# Residue replacements in an antibody Fv directed at a DUF1492 protein

The target was a DUF1492 domain-containing protein. The site was a largely helical surface on which arginines and acidic residues lay among hydrophobic side chains.

Target sequence: MTLTEISRYFHLNETIQKNREALKFLRERAEPAAPSLNGMPHASGVKDSTGRLAVEIADMDARITYLEEQAEQERDKAVAFCATIQDARLYLIFRLRFVRCLTWAEVADLLGDYYTEEGVCRMAYNYLAKTEKEKPTAQSA

Starting Fv: VH: QVQLVQSGAEVKKPGASVKVSCKAFGYIFTDYDIHWVRQAPGQGLEWVGWIDPLVGLTRYAQKFQGRVTMTRDTSISTAYMELSRLRSDDTAVYYCARGKLNSYSGLDSWGQGTMVTVSS VL: DIQMTQSPSSVSASVGDRVTIACQASQYIYRKLNWYQQRPGKAPQLLIYKASRLQSGVPSRFSGSGSGTDFTLTINSLQPEDFATYYCQQSEGKSYTFGGGTKLEIK

Co-folded model of the target and the binder:
Amino acid sequence: MTLTEISRYFHLNETIQKNREALKFLRERAEPAAPSLNGMPHASGVKDSTGRLAVEIADMDARITYLEEQAEQERDKAVAFCATIQDARLYLIFRLRFVRCLTWAEVADLLGDYYTEEGVCRMAYNYLAKTEKEKPTAQSA
Amino acid sequence: QVQLVQSGAEVKKPGASVKVSCKAFGYIFTDYDIHWVRQAPGQGLEWVGWIDPLVGLTRYAQKFQGRVTMTRDTSISTAYMELSRLRSDDTAVYYCARGKLNSYSGLDSWGQGTMVTVSS
Amino acid sequence: DIQMTQSPSSVSASVGDRVTIACQASQYIYRKLNWYQQRPGKAPQLLIYKASRLQSGVPSRFSGSGSGTDFTLTINSLQPEDFATYYCQQSEGKSYTFGGGTKLEIK
């Protein structure tokens, strides 16, 4: 398990949030809106821009749905990897970071006063690097 | 198999507190959230809150904030819900249910429910 | 909090009928909607999650659809054991609110 692989769920959540905010913005513009700067009528209802907004909204909704399907799969992989961690402290760090999707600062705060953001991040990095060098072959299962 | 077993029925007076337990079987207790849901007689389902058993992180519905406390004991795979300053309209069946982390799924296993009756 | 509105509050139907139950969210919840069945005197049971995913062991006559704010549960070829109350629930918000329920009665 590499840092890129275990981080996929975290980054998908960030991408999903950005797309949700964009979709919210598009939906607000698609509602009966105030007139344009020069009083361009929205009353006609057949404006090309209204039809384009409806298409963009549908496309964004489909994109978010796809991303959420991928995110669920990547979460399940992250959960499965966390279950292999024997050290209780590392288990907590990985679970909070890569399954609960907390920031490194939030992880440190939850673990207590002598944990720092940089320290917990380094602990996770070192563990992943160590397990990559020591990982068993696919046949050894 | 996955099973949630709740404590028995309770009868309480107004102003008292009640603590309902929920013991988990057949899965790793700290891998799932525990939700609490209540149902007054003849009424619908009402979400009370959830607890993450791993760290004790909780979220409560605003209606219950300040009156509900959710805790757990990981050594016996048991979650608790305590409701204080009971009123007659707190009379309900209280369910525990488990949910996956970060809620892409619903509440996939439910306890049998605990009847809490608040009467003078 | 995100409010969930179910309709109808009750429906009577015959065995073999198709029944649809609607659920509307006060905010966009994408596909984070669950459906539950509660038989009288029993705990609720998960039927559908993520708007349209059938929970393991649920008969294929149940289906869910929708996204955003408008969702439906459909029961094809209604069976006697489908007499129950049905609830939707959203899991997008911080509070996981339920709809008011729909009681399905078999004629």
């Amino acid at each position: 398990m590499t840092l890129t692989e275990i981080s996929r769920y975290f980054h998908l959540n960030e991408t999903i949030q950005k797309n949700r905010e964009a979709l919210k913005f598009l939906r607000e513009r698609a509602e009966p809106a105030a007139p344009s700067l020069n009083g361009m009528p929205h009353a006609s209802g057949v404006k090309d821009s209204t039809g384009r907004l409806a298409v963009e909204i549908a496309d964004m909704d489909a994109r978010i749905t796809y991303l959420e399907e991928q995110a669920e799969q990547e979460r399940d992989k992250a959960v499965a990897f966390c279950a292999t961690i024997q050290d209780a402290r590392l288990y907590l760090i990985f679970r909070l970071r890569f399954v609960r999707c907390l920031t490194w600062a939030e992880v440190a705060d939850l673990l207590g006063d002598y944990y720092t953001e940089e320290g917990v991040c380094r602990m996770a990095y070192n563990y992943l690097a160590k397990t990559e060098k020591e990982k068993p072959t696919a046949q050894s299962a | 198999q996955v099973q949630l077993v709740q404590s028995g029925a309770e009868v309480k007076k107004p102003g008292a507190s009640v603590k309902v337990s929920c013991k988990a079987f057949g899965y790793i207790f700290t891998d799932y959230d525990i939700h609490w849901v209540r149902q007054a007689p003849g009424q619908g389902l009402e979400w009370v809150g959830w607890i993450d058993p791993l760290v004790g992180l909780t979220r409560y519905a605003q209606k219950f904030q300040g009156r509900v406390t959710m805790t757990r004991d990981t050594s016996i795979s048991t979650a608790y819900m305590e409701l204080s300053r009971l009123r007659s309209d707190d009379t309900a069946v209280y369910y525990c249910a488990r949910g996956k982390l970060n809620s892409y799924s619903g509440l996939d296993s439910w306890g049998q429910g605990t009847m809490v009756t608040v009467s003078s | 909090d995100i409010q969930m509105t179910q309709s109808p509050s009750s429906v009577s139907a015959s065995v073999g009928d198709r029944v649809t139950i609607a659920c509307q969210a006060s905010q966009y919840i994408y596909r984070k909607l669950n459906w539950y069945q509660q038989r009288p005197g029993k705990a609720p049971q998960l039927l559908i999650y993520k708007a349209s995913r059938l929970q393991s062991g649920v008969p294929s006559r149940f289906s869910g659809s929708g996204s955003g704010t408008d969702f439906t549960l459909t029961i094809n070829s209604l069976q006697p054991e489908d007499f129950a109350t049905y609830y939707c629930q959203q899991s997008e918000g911080k509070s996981y609110t339920f709809g008011g329920g729909t009681k399905l009665e078999i004629k």

No binding measurements enter this account; every structure and outcome was predicted. Antibody residues carry the prefix H: (heavy chain) or L: (light chain), target residues carry none, and numbering is sequential along each chain.

Initially, the heavy chain gathered around R75, R95, R100 and the hydrophobic residues beside them, while the light chain reached R20, R27 and the stretch from I64 to E72. Each variant was built on, and compared with, the best design so far, termed the baseline.

## H:D31→S and H:D33→Q

Our model estimated that H:D31→S and H:D33→Q, both in CDR-H1, together diminished binding. H:D31 had formed a hydrogen bond to Y91 and a salt bridge to R95, and H:D33 had paired with R100. The variant could not be placed reliably on the target. Loss of negative charge beside the arginines was a plausible cause, although the two effects could not be separated. Neither replacement was kept.

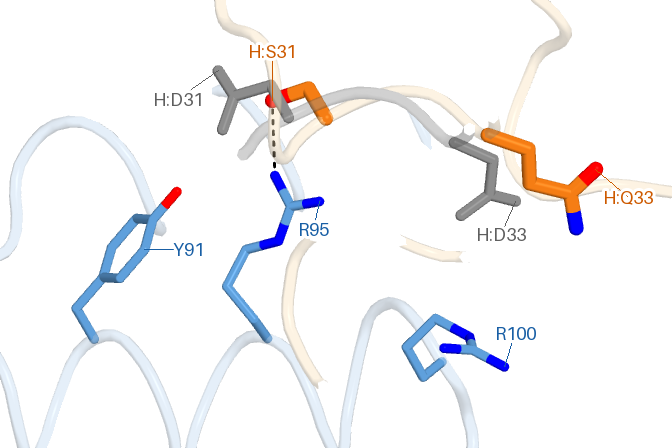
H:D31→S and H:D33→Q, with old side chains in gray, new ones in orange, and target residues Y91, R95 and R100 in blue. Throughout, dashed lines are the polar contacts of just the one model drawn; a bond that most other predictions lack is treated as absent in the text.

## H:W50→L and L:Y30→R

Per the model, H:W50→L in CDR-H2 with L:Y30→R in CDR-L1 probably left affinity about the same. H:W50 had only grazed R100, and leucine made no lasting contact. L:Y30 had rested against R20, L23 and I64, whereas arginine formed a salt bridge with E68 but brought positive charge near R20. Some heavy-chain contacts with Y91 and R95 also disappeared. Gains and losses may have cancelled, and the baseline stood.

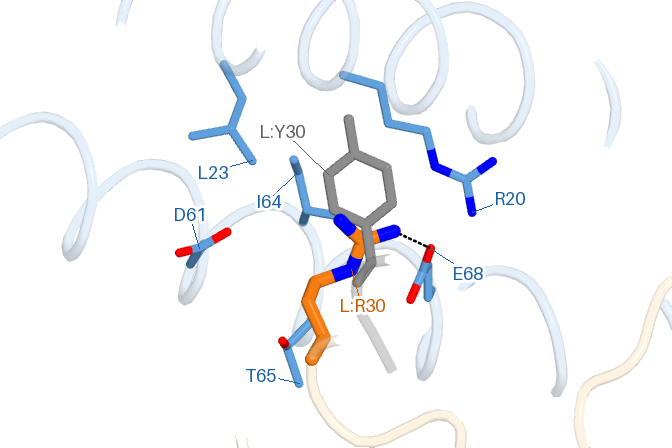
L:Y30→R with target residues R20, L23, I64 and E68.

## H:D52→T and L:Y28→F

With H:D52→T in CDR-H2 and L:Y28→F in CDR-L1, the Fv was expected to bind less tightly. H:D52 had formed salt bridges with R95 and R100, and L:Y28 had lain against R27 and hydrogen-bonded to it. No dependable binding geometry emerged, so either the missing carboxylate or the missing hydroxyl could have mattered. The pair was discarded.

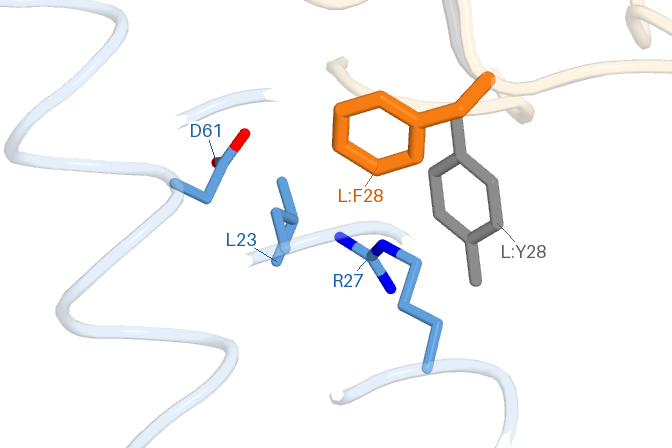
L:Y28→F near target residues L23, R27 and D61, with the variant superimposed on the earlier pose.

## H:D52→Y and H:L101→D

Our model estimated that H:D52→Y combined with H:L101→D, in CDR-H3, greatly boosted binding. H:L101 had lain against R95, V99 and R100, with a backbone hydrogen bond to R75. Aspartate stayed against R100 and formed salt bridges with R75 and R95. H:Y52 gave up the salt bridges of H:D52 but still packed against R100, while hydrogen bonds from H:T30 to R95 and from L:Y28 to R27 were lost.

In effect, a negative charge moved from CDR-H2 to CDR-H3, where it may have been better placed among the arginines. This variant became the baseline.

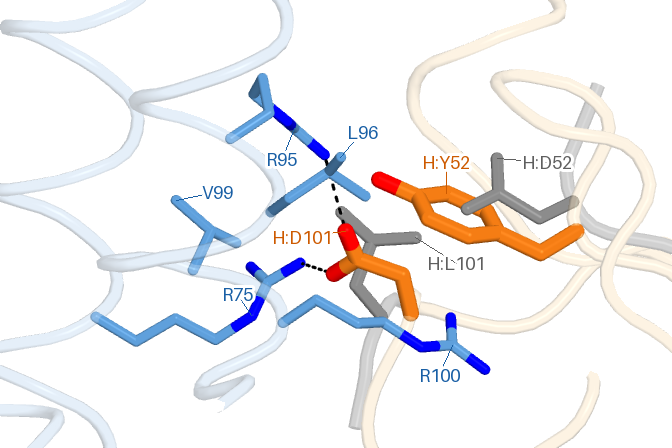
H:D52→Y and H:L101→D among target residues R75, R95, L96, V99 and R100.

## H:Y52→W

Per the model, H:Y52→W probably lowered affinity sharply. Tryptophan retained the contact with R100 and also reached L96, and H:Y104 gained a hydrogen bond to R20. These contacts did not explain the decline, though the larger ring may have fitted poorly. Tyrosine was retained.

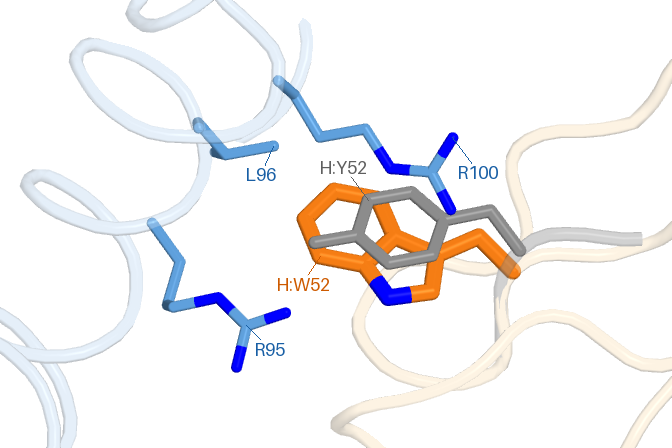
H:Y52→W beside target residues R95, L96 and R100.

## H:D33→Y

With H:D33→Y, weaker binding was expected. The salt bridge to R100 became a hydrogen bond, suggesting that a neutral hydroxyl was a poor substitute for a carboxylate. Elsewhere, H:D101 no longer packed against R100, L:Y30 left I64, and L:E92 lost its salt bridge to R20. The baseline kept H:D33.

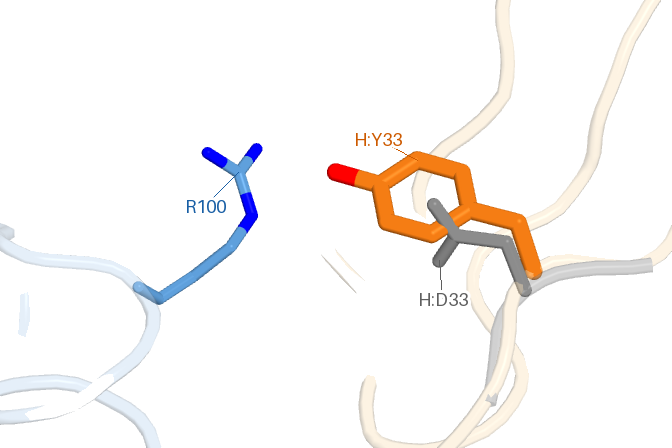
H:D33→Y facing target residue R100.

## L:Y28→E

Our model estimated that L:Y28→E strengthened binding. In the baseline, tyrosine had contacted L23 and R27 and hydrogen-bonded to D61. Glutamate instead lay along K24 and formed a salt bridge with R27, apparently a better match for this basic patch. L:Y30 shifted from L23 and I64 to K24, and H:Y104 from E68 to R20. The replacement was carried forward.

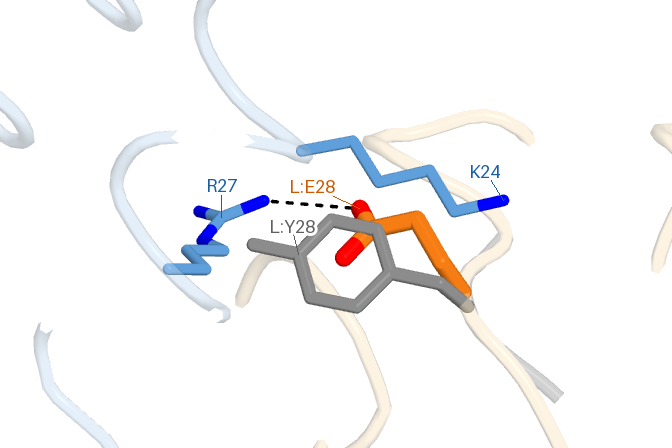
L:Y28→E with target residues K24 and R27, the earlier binder superimposed on the new pose.

## L:E28→Q

Per the model, L:E28→Q probably caused a large loss of affinity. Glutamine still touched R27, but the salt bridge and the K24 contact were gone. Because the two side chains are nearly identical in size, the comparison pointed to charge as the useful property of L:E28, which was kept.

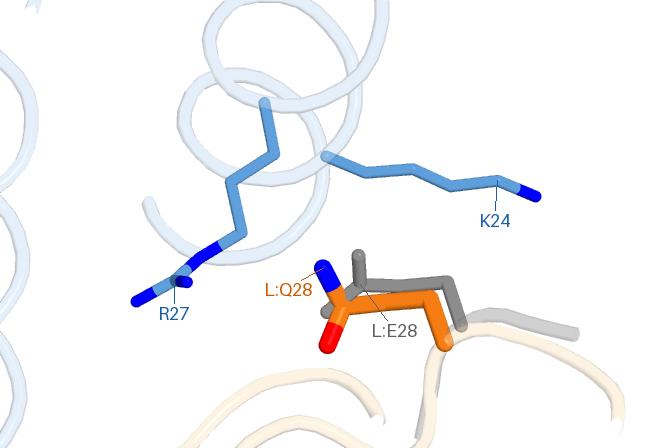
L:E28→Q beside target residues K24 and R27.

## H:Y52→D

With the reversion H:Y52→D, the Fv was expected to bind far less tightly. Tyrosine had leaned on R100, whereas the aspartate variant had no well-defined placement. Aspartate had formed salt bridges here in the starting design, so it may have become unfavorable once H:D101 joined H:D33 around the same arginine; loss of the ring could also have contributed. The baseline was unchanged.

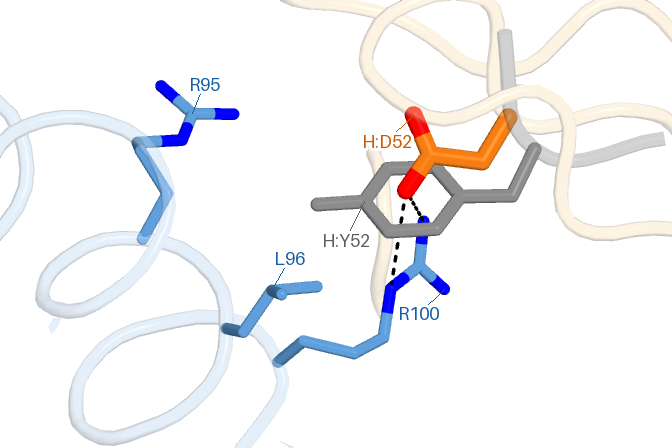
H:Y52→D near target residues R95, L96 and R100.

## H:Y52→T and L:R53→W

Our model estimated that H:Y52→T together with L:R53→W, in CDR-L2, greatly diminished binding. The short threonine scarcely reached R100. L:R53 had only brushed E69, while tryptophan lay against E68 and E69. Lost packing at R100 and an uncharged ring on an acidic surface were both possible causes, and neither replacement was adopted.

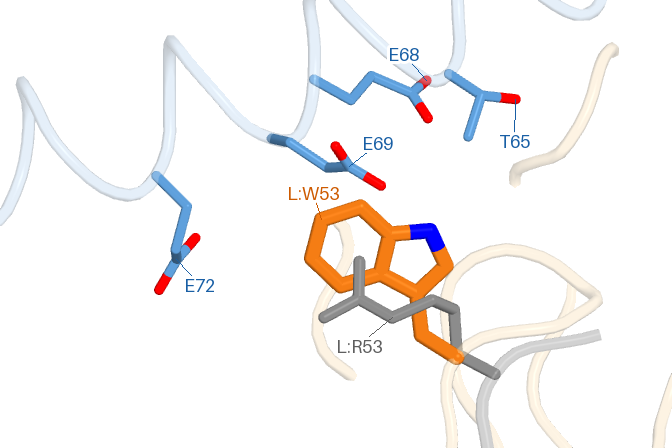
L:R53→W against target residues T65, E68, E69 and E72.

## H:D101→V

Per the model, H:D101→V probably lowered affinity severely. In this baseline, aspartate had paired with R75 and rested against R100; with valine, the arrangement of the complex was uncertain. A branched hydrocarbon presumably offered nothing to balance the surrounding positive charge. Aspartate remained.

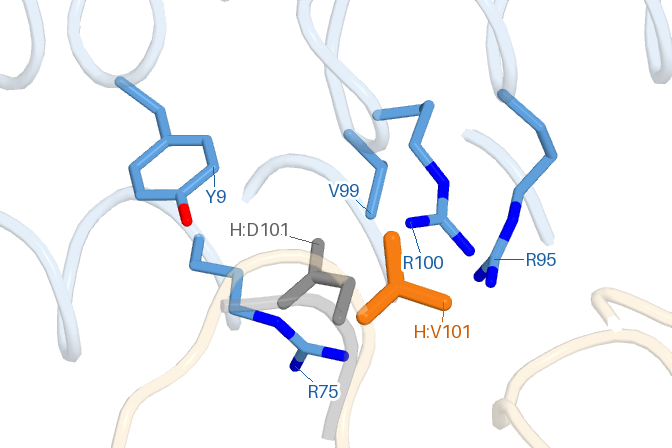
H:D101→V among target residues Y9, R75, R95, V99 and R100.

## H:D31→G

With H:D31→G, the Fv was expected to bind more tightly. Glycine surrendered the salt bridge to R95 and made only marginal contact with R75 and R95, but the CDR-H3 contacts were reorganized. H:D101 gained a salt bridge to R100 and exchanged its ionic pairing with R75 for a backbone hydrogen bond. H:N102 gained a hydrogen bond to the R100 backbone, while H:Y104 left R20.

The benefit therefore seemed indirect, with the small, flexible glycine perhaps allowing the neighboring loop to settle around R100. This variant became the baseline.

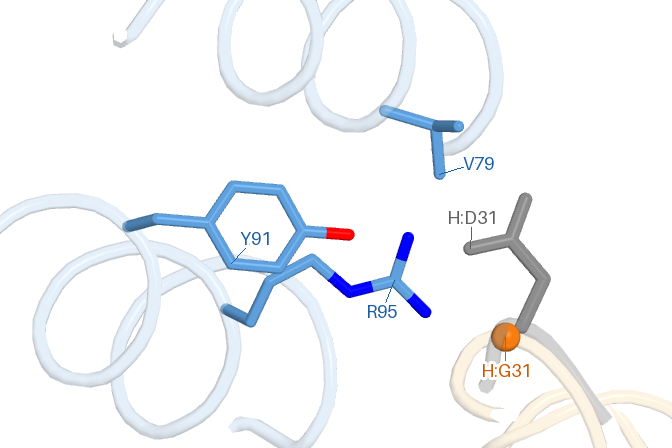
H:D31→G near target residues V79, Y91 and R95.

## H:D101→L

Our model estimated that the reversion H:D101→L weakened binding greatly. Aspartate had formed salt bridges with R95 and R100, and the leucine variant yielded no trustworthy complex. As with valine, hydrophobic bulk appeared unable to stand in for charge, and the replacement was dropped.

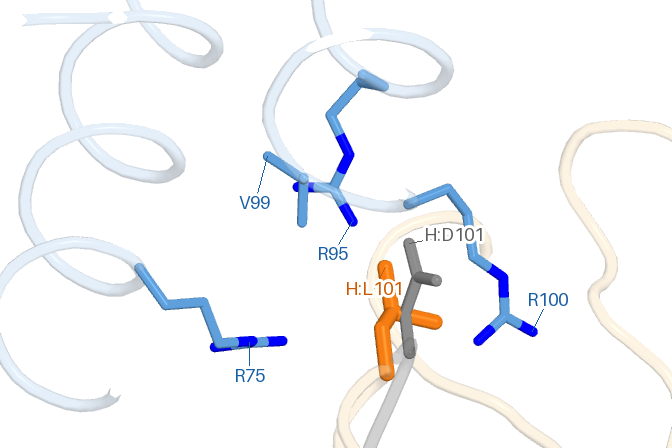
H:D101→L among target residues R75, R95, V99 and R100.

## H:Y52→W and L:E28→D

Per the model, H:Y52→W with L:E28→D probably lowered affinity by a wide margin. The baseline residues had contacted R100 and the K24/R27 patch, respectively, but the variant's position was too uncertain to assign contacts. Since tryptophan alone had fared badly, the result said little about the shorter acid. Neither replacement was kept.

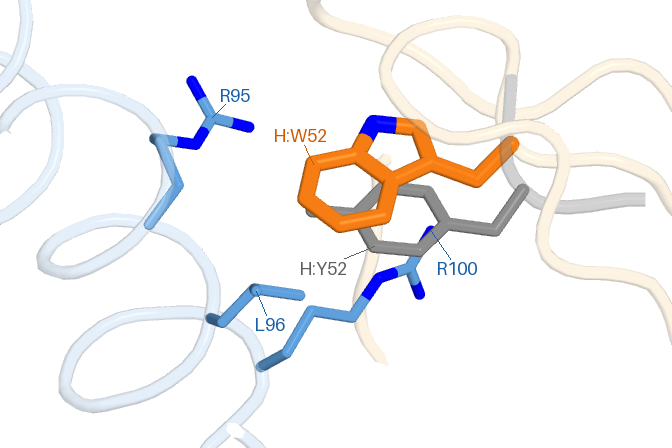
H:Y52→W with target residues R95, L96 and R100.

## H:D31→G, H:D52→Y, H:L101→D and L:Y28→E in combination

The best design carried these four replacements. It had a confidently modelled interface and was predicted to bind far more strongly than the starting Fv.

Final Fv: VH: QVQLVQSGAEVKKPGASVKVSCKAFGYIFTGYDIHWVRQAPGQGLEWVGWIYPLVGLTRYAQKFQGRVTMTRDTSISTAYMELSRLRSDDTAVYYCARGKDNSYSGLDSWGQGTMVTVSS VL: DIQMTQSPSSVSASVGDRVTIACQASQEIYRKLNWYQQRPGKAPQLLIYKASRLQSGVPSRFSGSGSGTDFTLTINSLQPEDFATYYCQQSEGKSYTFGGGTKLEIK

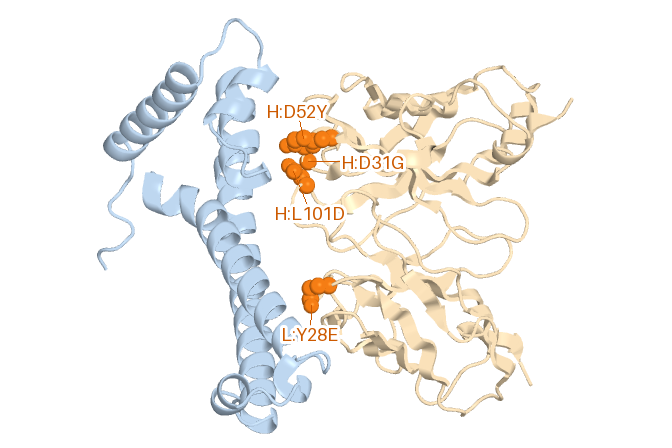
The final complex, with the target in pale blue, the binder in pale orange, and side chains that differ from the start as orange spheres.

The predictions favored well-placed acidic side chains facing the target's basic patches: H:D101 among R75, R95 and R100, H:D33 at R100, and L:E28 beside K24 and R27. They also favored tyrosine at H:52 against R100, and glycine over aspartate at H:31, so not every salt bridge was worth keeping. Hydrophobic H:L54 and H:V55 covered L92 and L96, polar H:N102 bonded to the target backbone, and basic H:K100, L:R31 and L:R53 met E72, D61 and E69, although none of these was varied alone. The changes to avoid, on this computed evidence, were removing the charge at H:33, H:101 or L:28 and exchanging H:Y52 for tryptophan or aspartate.